The target is a HicB family antitoxin from a toxin-antitoxin system of Microbacterium sp.

Target sequence (possibly one domain of the protein): MLVRVPIDHHNLYERKAEELGIPLGSWVTMQLAELYDLPIPEYIHEELAAAEQRRRADESRQELPMPRTA

Starting nanobody, numbered sequentially along its chain: QVQLQESGGGLVQAGDSLRLSCTTSGSTSRVPTMGWFRQAPGEEREFGASITILGRTNYADSVKGRFTISRDNAKNTVYLQMNSLKAEDTAVYYCAAGSRLSSTRIEGYDYWGQGTQVTVSS

The two are predicted to dock like this:
């Protein structure tokens, strides 16, 4: 399925998908699943799991302990 | 496996505010919906509020305008801000997590916390 949307709408959708760490198409699929009370497809659960693992790995690298002076 | 831990319950006066927290441990990728339910003595557990990973919220009519659910995905924490508390809000409050994005029913939630007591005195 191919859809066209206004650029400012597209930019918002992309930002929302990026916040979850999933592809834009998966984000749209979740929106429609919520609207029509459909189960989330298995592949999207896998994408969410991968995004969660990336966040945890990033947090470990960015939270290096700062030694206390003295 | 998902584990939920509530905190923030206590004894308050009617008209007061209280904020409950629910921290999630384990993977949350299969539980995009978080909710708060409550159970008064001798009554069935009832829906209070829910929030999905997409940001949509739902509220029971009895708490609309007084309670606000929110989530902080970075902290894996869901909050329930309870304002203008009444004696009828006295209950054990349970945090819950589920896989369906539009669920206000108890059967849509697969994981539950142990509950936190909220007591509102007049």
């Amino acid at each position: 399925m191919l859809v066209r949307v206004p650029i400012d709408h597209h930019n918002l959708y992309e930002r929302k998908a990026e916040e979850l760490g999933i592809p834009l198409g998966s984000w749209v699929t979740m929106q429609l699943a919520e609207l029509y009370d459909l189960p989330i497809p298995e592949y999207i659960h896998e994408e969410l799991a991968a995004a969660e693992q990336r966040r945890r790995a990033d947090e470990s690298r960015q939270e290096l302990p700062m030694p206390r002076t003295a | 496996q998902v584990q939920l831990q509530e905190s923030g319950g206590g004894l308050v006066q009617a008209g007061d505010s209280l904020r409950l927290s629910c921290t999630t441990s384990g993977s949350t990728s299969r539980v995009p919906t978080m909710g708060w339910f409550r159970q008064a003595p001798g009554e069935e557990r009832e829906f209070g509020a829910s929030i999905t990973i997409l940001g949509r919220t739902n509220y029971a009519d009895s708490v609309k305008g007084r309670f606000t659910i929110s989530r902080d995905n970075a902290k894996n924490t869901v909050y329930l801000q309870m304002n203008s508390l009444k004696a009828e809000d006295t209950a054990v409050y349970y945090c819950a997590a589920g896989s369906r994005l539009s669920s206000t029913r108890i059967e849509g939630y697969d994981y539950w916390g142990q509950g936190t007591q909220v007591t509102v005195s007049s």

All structures and outcomes here come from computer modelling, and none has been tested in the laboratory.

What happens with P32L, in the nanobody's CDR1?

Prediction: The calculation has no real preference, so the starting design stays. Leu32 keeps the proline's contact with the target's Ile40 and also reaches His45. Meanwhile, the binder's Ser29 loses its backbone hydrogen bond to His45 and its packing against the target's Leu48, which may cancel the gain.

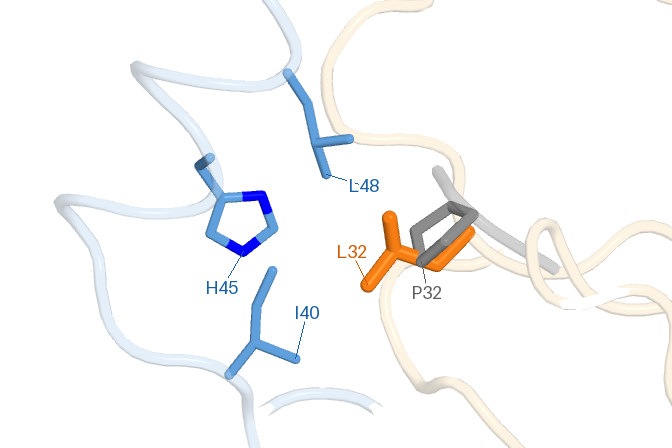
P32L near the target's Ile40, His45 and Leu48, with the old side chain gray, the new one orange and target residues blue. The close-ups each come from a single predicted structure, whose polar contacts are dashed; the text counts only contacts that most of the models share.

How does L54Q, in CDR2, fare?

Prediction: It is strongly disfavored by the calculation. Leu54 lies against the target's helical residues Met30, Gln31 and Glu34, whereas the mutant has no reliable placement on the target. A polar amide is probably a poor substitute for a hydrophobic side chain beside methionine.

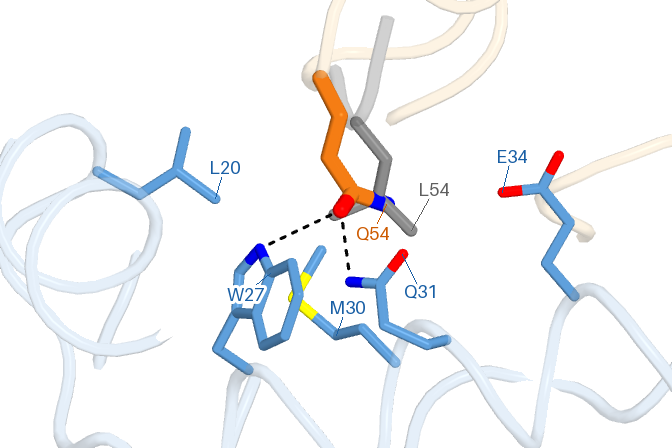
L54Q with the target's Met30, Gln31 and Glu34.

What about L101V+G108R, both in CDR3?

Prediction: The pair is disfavored. Leu101 spans the target's Met30, Glu34 and Ile40, while Gly108 makes no lasting contact. The mutant's position is uncertain. Valine may be too short to bridge that patch, but the two mutations cannot be judged separately here.

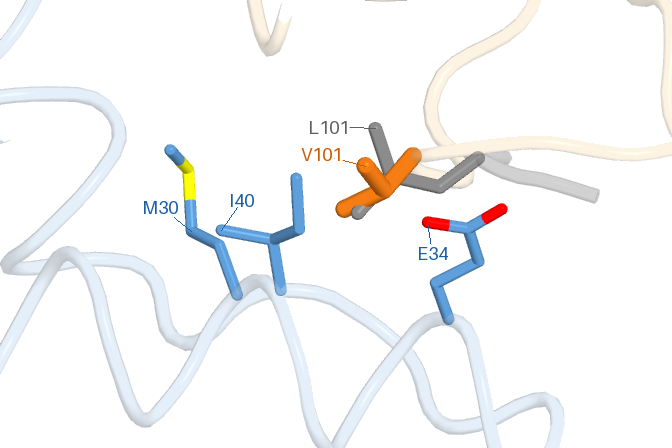
L101V beside the target's Met30, Glu34 and Ile40.

What does S29Y+S102L do, changing CDR1 and CDR3 together?

Prediction: The calculation strongly disfavors it. Ser29 sits against the target's Leu48 and Ala49 and hydrogen-bonds through its backbone to His45, while Ser102 bonds to the backbone of the target's Glu34. Both replacements are bulkier, but with no dependable model of the complex, the cause stays unclear.

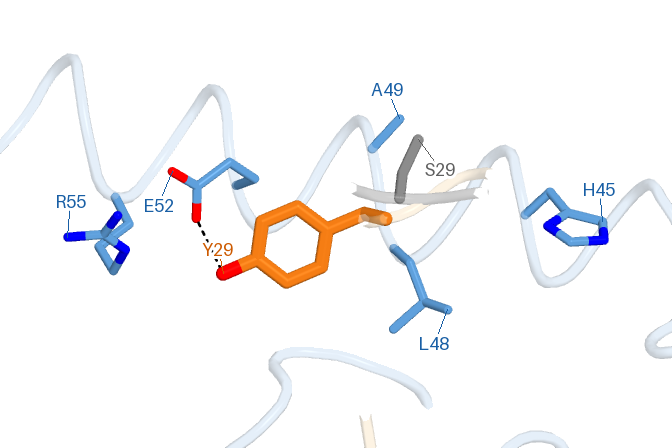
S29Y near the target's His45, Leu48 and Ala49.

What if two arginines are replaced, in R30Y+R100E?

Prediction: This mutant is disfavored, and its binding mode is unresolved. Arg30 forms a salt bridge with the target's Glu42 and leans on His45. Arg100 pairs with the target's Asp37, bonds to its backbone and rests on Pro39. Both salt bridges become impossible, and glutamate at 100 could repel Asp37.

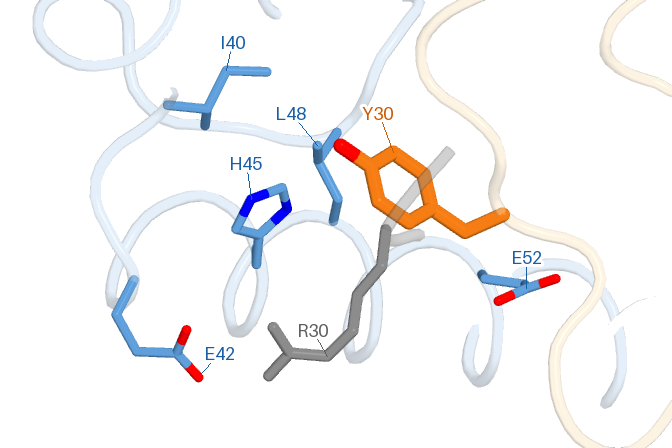
R30Y laid onto the earlier design's pose, near the target's Glu42 and His45.

How does P32L+T52N, in CDR1 and CDR2, compare?

Prediction: It is favored by the calculation and becomes the best design so far. Thr52 only grazes the target's Glu34, but the longer Asn52 hydrogen-bonds to it. Leu32 repeats its earlier trade of contacts, and the binder's Leu101 picks up the target's Ala33. Since P32L alone was neutral, the gain probably comes from Asn52, alone or in concert with Leu32.

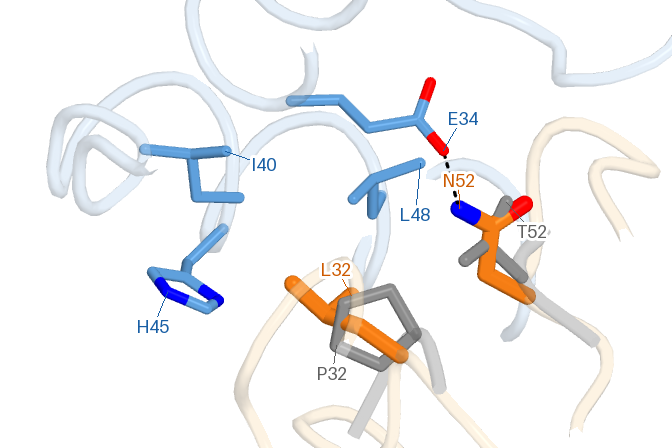
P32L+T52N with the target's Glu34, Ile40 and His45.

Building on that design, what is the effect of T28D+L101F?

Prediction: The pair is strongly disfavored, and no convincing complex emerges. Thr28 in CDR1 has no persistent contact at this stage, whereas Leu101 nestles among the target's Met30, Ala33, Glu34 and Ile40. Together with the valine mutant, this suggests a pocket sized for leucine, although aspartate's added charge near an acidic target could also matter.

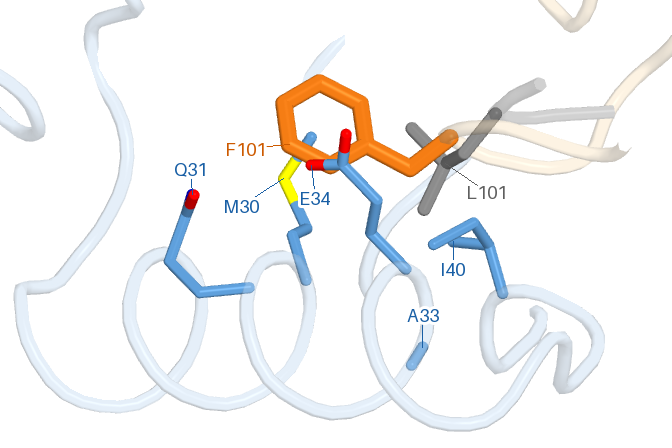
L101F among the target's Met30, Ala33, Glu34 and Ile40.

And N52Y+L54N, both in CDR2?

Prediction: The calculation strongly disfavors this mutant and cannot place it with confidence. It removes both the Asn52 amide that bonds to the target's Glu34 and the leucine covering Met30, Gln31 and Glu34. A polar residue at 54 echoes L54Q, though the bulky tyrosine may contribute.

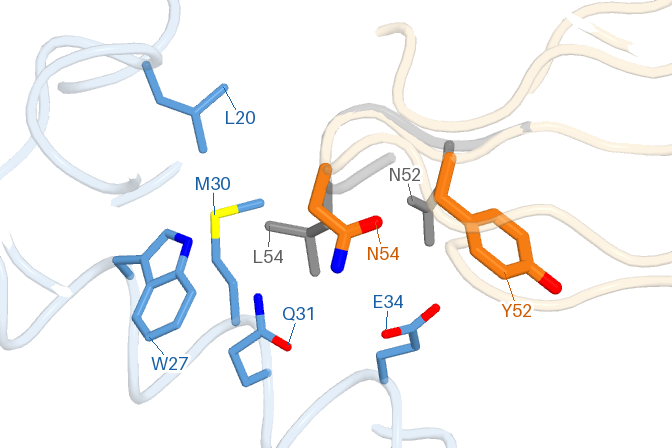
N52Y+L54N laid onto the earlier design's pose, near the target's Met30, Gln31 and Glu34.

What does S102L do by itself?

Prediction: It is favored, and is carried forward. In the best design so far, Ser102 no longer holds a stable contact, whereas Leu102 packs against the target's Glu34, plausibly along the nonpolar part of its side chain. The binder's Arg100 regains the target's Pro39, while Leu101 lets go of Ala33. With no serine hydrogen bond left to sacrifice, leucine may cost less than it did in the starting design.

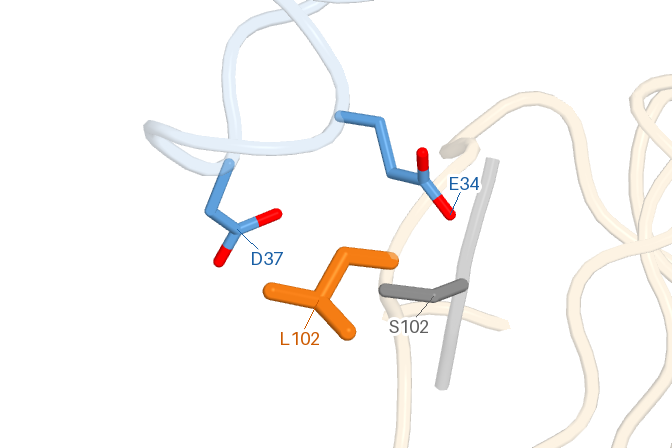
S102L beside the target's Glu34 and Asp37.

Where does I53L+L102T lead?

Prediction: The mutant is disfavored by the calculation. In CDR2, Leu53 keeps the isoleucine's contact with the target's Leu48 and adds Leu20. Thr102, however, only brushes the target's Glu34 and Asp37. The packing lost at 102 may outweigh the extra contact at 53.

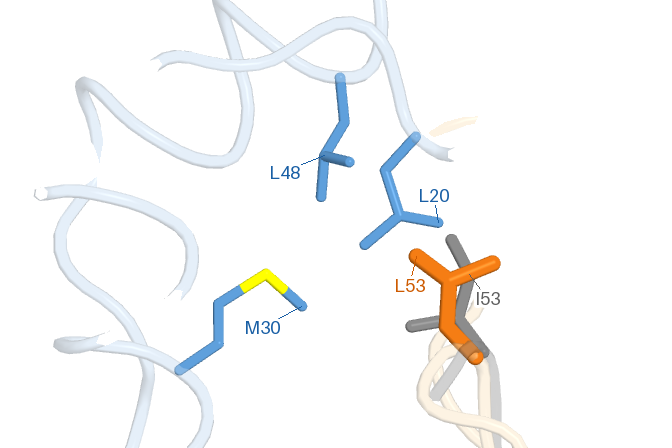
I53L with the target's Leu20, Met30 and Leu48.

How is L54H+R100P received?

Prediction: It is strongly disfavored, with no trustworthy arrangement of the two proteins. Histidine puts another polar group where Leu54 meets the target's Met30. Proline cannot reproduce the salt bridge and hydrogen bond from Arg100 to the target's Asp37, and may also distort CDR3. Either change could be responsible.

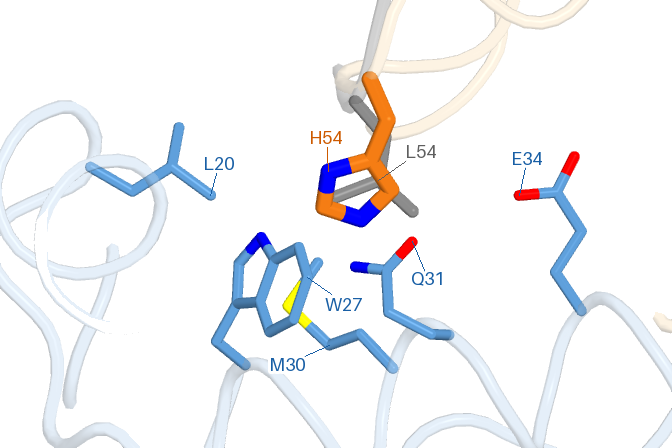
L54H near the target's Met30, Gln31 and Glu34.

What comes of S29Y+G108R?

Prediction: The calculation favors the pair, making it the best design so far. Ser29 by now hardly reaches the target's Ala49, but Tyr29 lies along the helix at His45, Glu46 and Ala49 and hydrogen-bonds to Glu42. Arg108 adds a salt bridge to the target's Asp37, where glycine offered nothing. The binder's Asn73 and Asn76 gain hydrogen bonds to the target's Arg56, and its Arg100 reaches Leu38, though Leu101 leaves Ile40. Both mutations appeared earlier in disfavored mutants, so their partners and surroundings seem to matter.

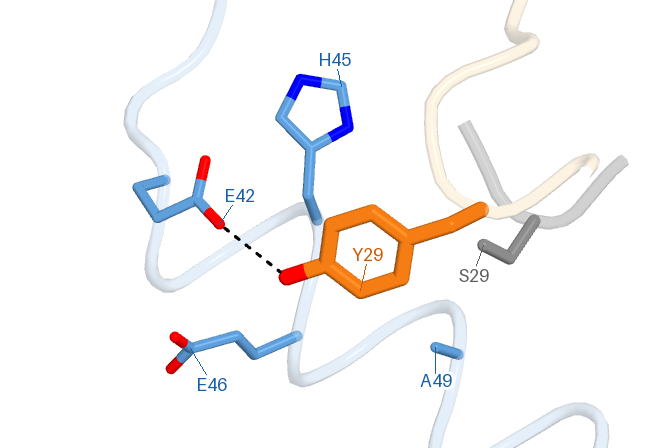
S29Y against the target's Glu42, His45, Glu46 and Ala49.

What changes with Y29F+L102W?

Prediction: This mutant is strongly disfavored. Phe29 keeps the ring's packing but lacks the hydroxyl that bonds to the target's Glu42. Leu102 now rests on the target's Asp37, and the larger tryptophan makes only glancing contact there and at Glu34. The binder's Arg100 also loses Leu38, while Leu101 regains Ala33. The missing hydroxyl and the poorer fit at 102 may both count.

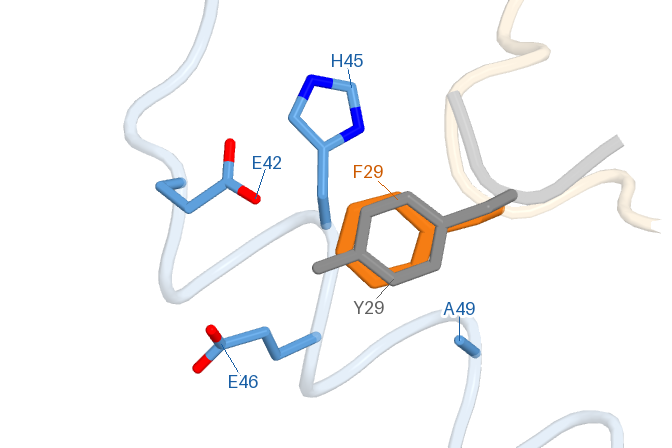
Y29F with the target's Glu42, His45, Glu46 and Ala49.

How does N52Y+R100K turn out?

Prediction: The calculation strongly disfavors it and settles on no clear complex. Tyrosine again displaces the asparagine that bonds to the target's Glu34. Lysine keeps the positive charge at 100, but lacks the broad guanidinium group with which arginine can engage both the side chain and backbone of the target's Asp37. This pairing cannot show whether lysine alone is tolerated.

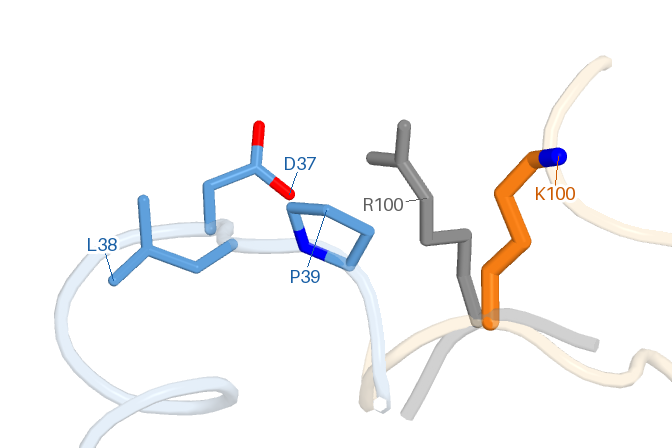
R100K beside the target's Asp37, Leu38 and Pro39.

What is the result of Y29N+R100I?

Prediction: It is disfavored. Asn29 hydrogen-bonds with the target's His45 and touches Leu48 and Ala49, but gives up Glu42 and Glu46. Ile100 merely skims the target's Asp37 and Pro39, with no salt bridge. The bonds from the binder's Asn73 and Asn76 to the target's Arg56 disappear too. Extra packing by the binder's Ile53, Leu54 and Leu101 apparently does not compensate.

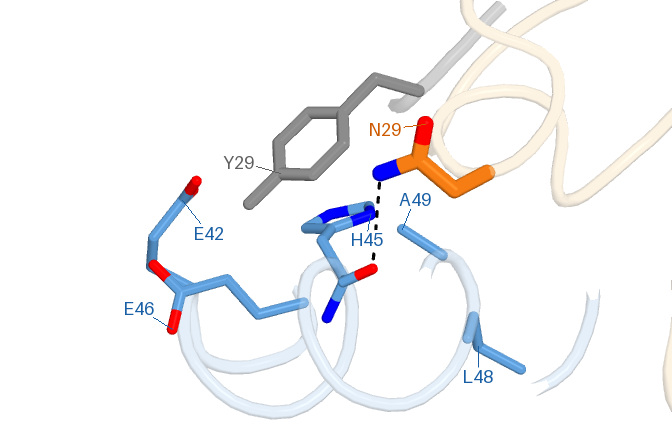
Y29N near the target's Glu42, His45, Leu48 and Ala49.

What happens when two glycines are introduced, in R30G+S103G?

Prediction: The mutant is favored by the calculation and is kept. Gly30 gives up the salt bridge to the target's Glu42 and scarcely touches His45, while position 103 in CDR3 has no regular contact before or after. The binder's Asn73 also loses its bond to the target's Arg56. The contacts do not explain the gain, although added loop flexibility is one possibility.

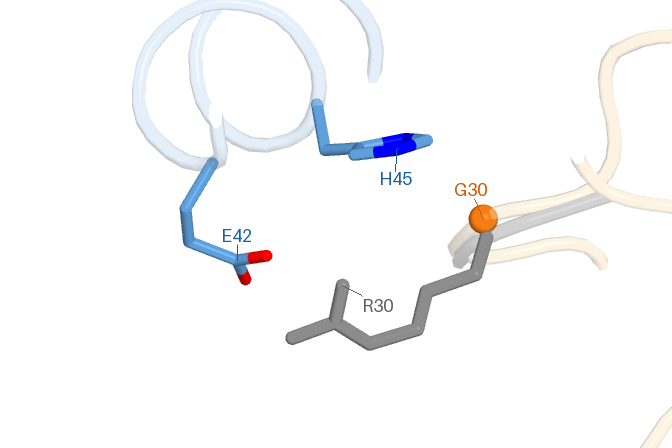
R30G beside the target's Glu42 and His45.

The best design overall carries S29Y+R30G+P32L+T52N+S102L+S103G+G108R. The calculation strongly favors it over the starting nanobody and is confident of its interface.

Final sequence: QVQLQESGGGLVQAGDSLRLSCTTSGSTYGVLTMGWFRQAPGEEREFGASINILGRTNYADSVKGRFTISRDNAKNTVYLQMNSLKAEDTAVYYCAAGSRLLGTRIERYDYWGQGTQVTVSS

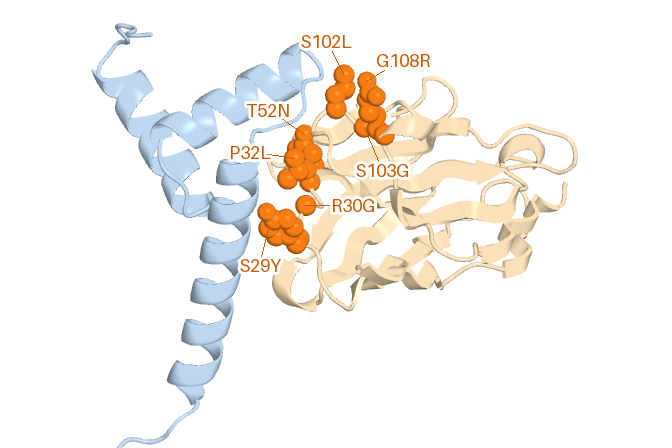
The whole final complex, with the target pale blue, the binder pale orange and side chains that differ from the start as orange spheres.

What does this target want from a binder?

The predictions favor hydrophobic side chains on its helices, surrounded by hydrogen-bond donors and positive charges that meet its acidic residues. The binder's Leu54 and Leu101 cover the target's Met30, Ile53 meets Leu48, and Leu32 lies against Ile40 and His45. The target's Glu34 takes a hydrogen bond from Asn52 and a salt bridge from the binder's own Arg56. The loop residue Asp37 is held by the binder's Arg100 and Arg108, with Leu102 packed alongside. At binder position 29, tyrosine supplies both a ring for the target's His45 and Ala49 and a hydroxyl for Glu42, while the salt bridge from position 30 appears dispensable in this design.

The predictions argue against polar residues at binder position 54, tyrosine at 52, replacing Arg100, removing the Tyr29 hydroxyl, and going smaller or larger than leucine at 101 or 102. Most of these warnings come from paired mutations, so they are less certain than the case for leucine over glutamine at 54 and over serine at 102.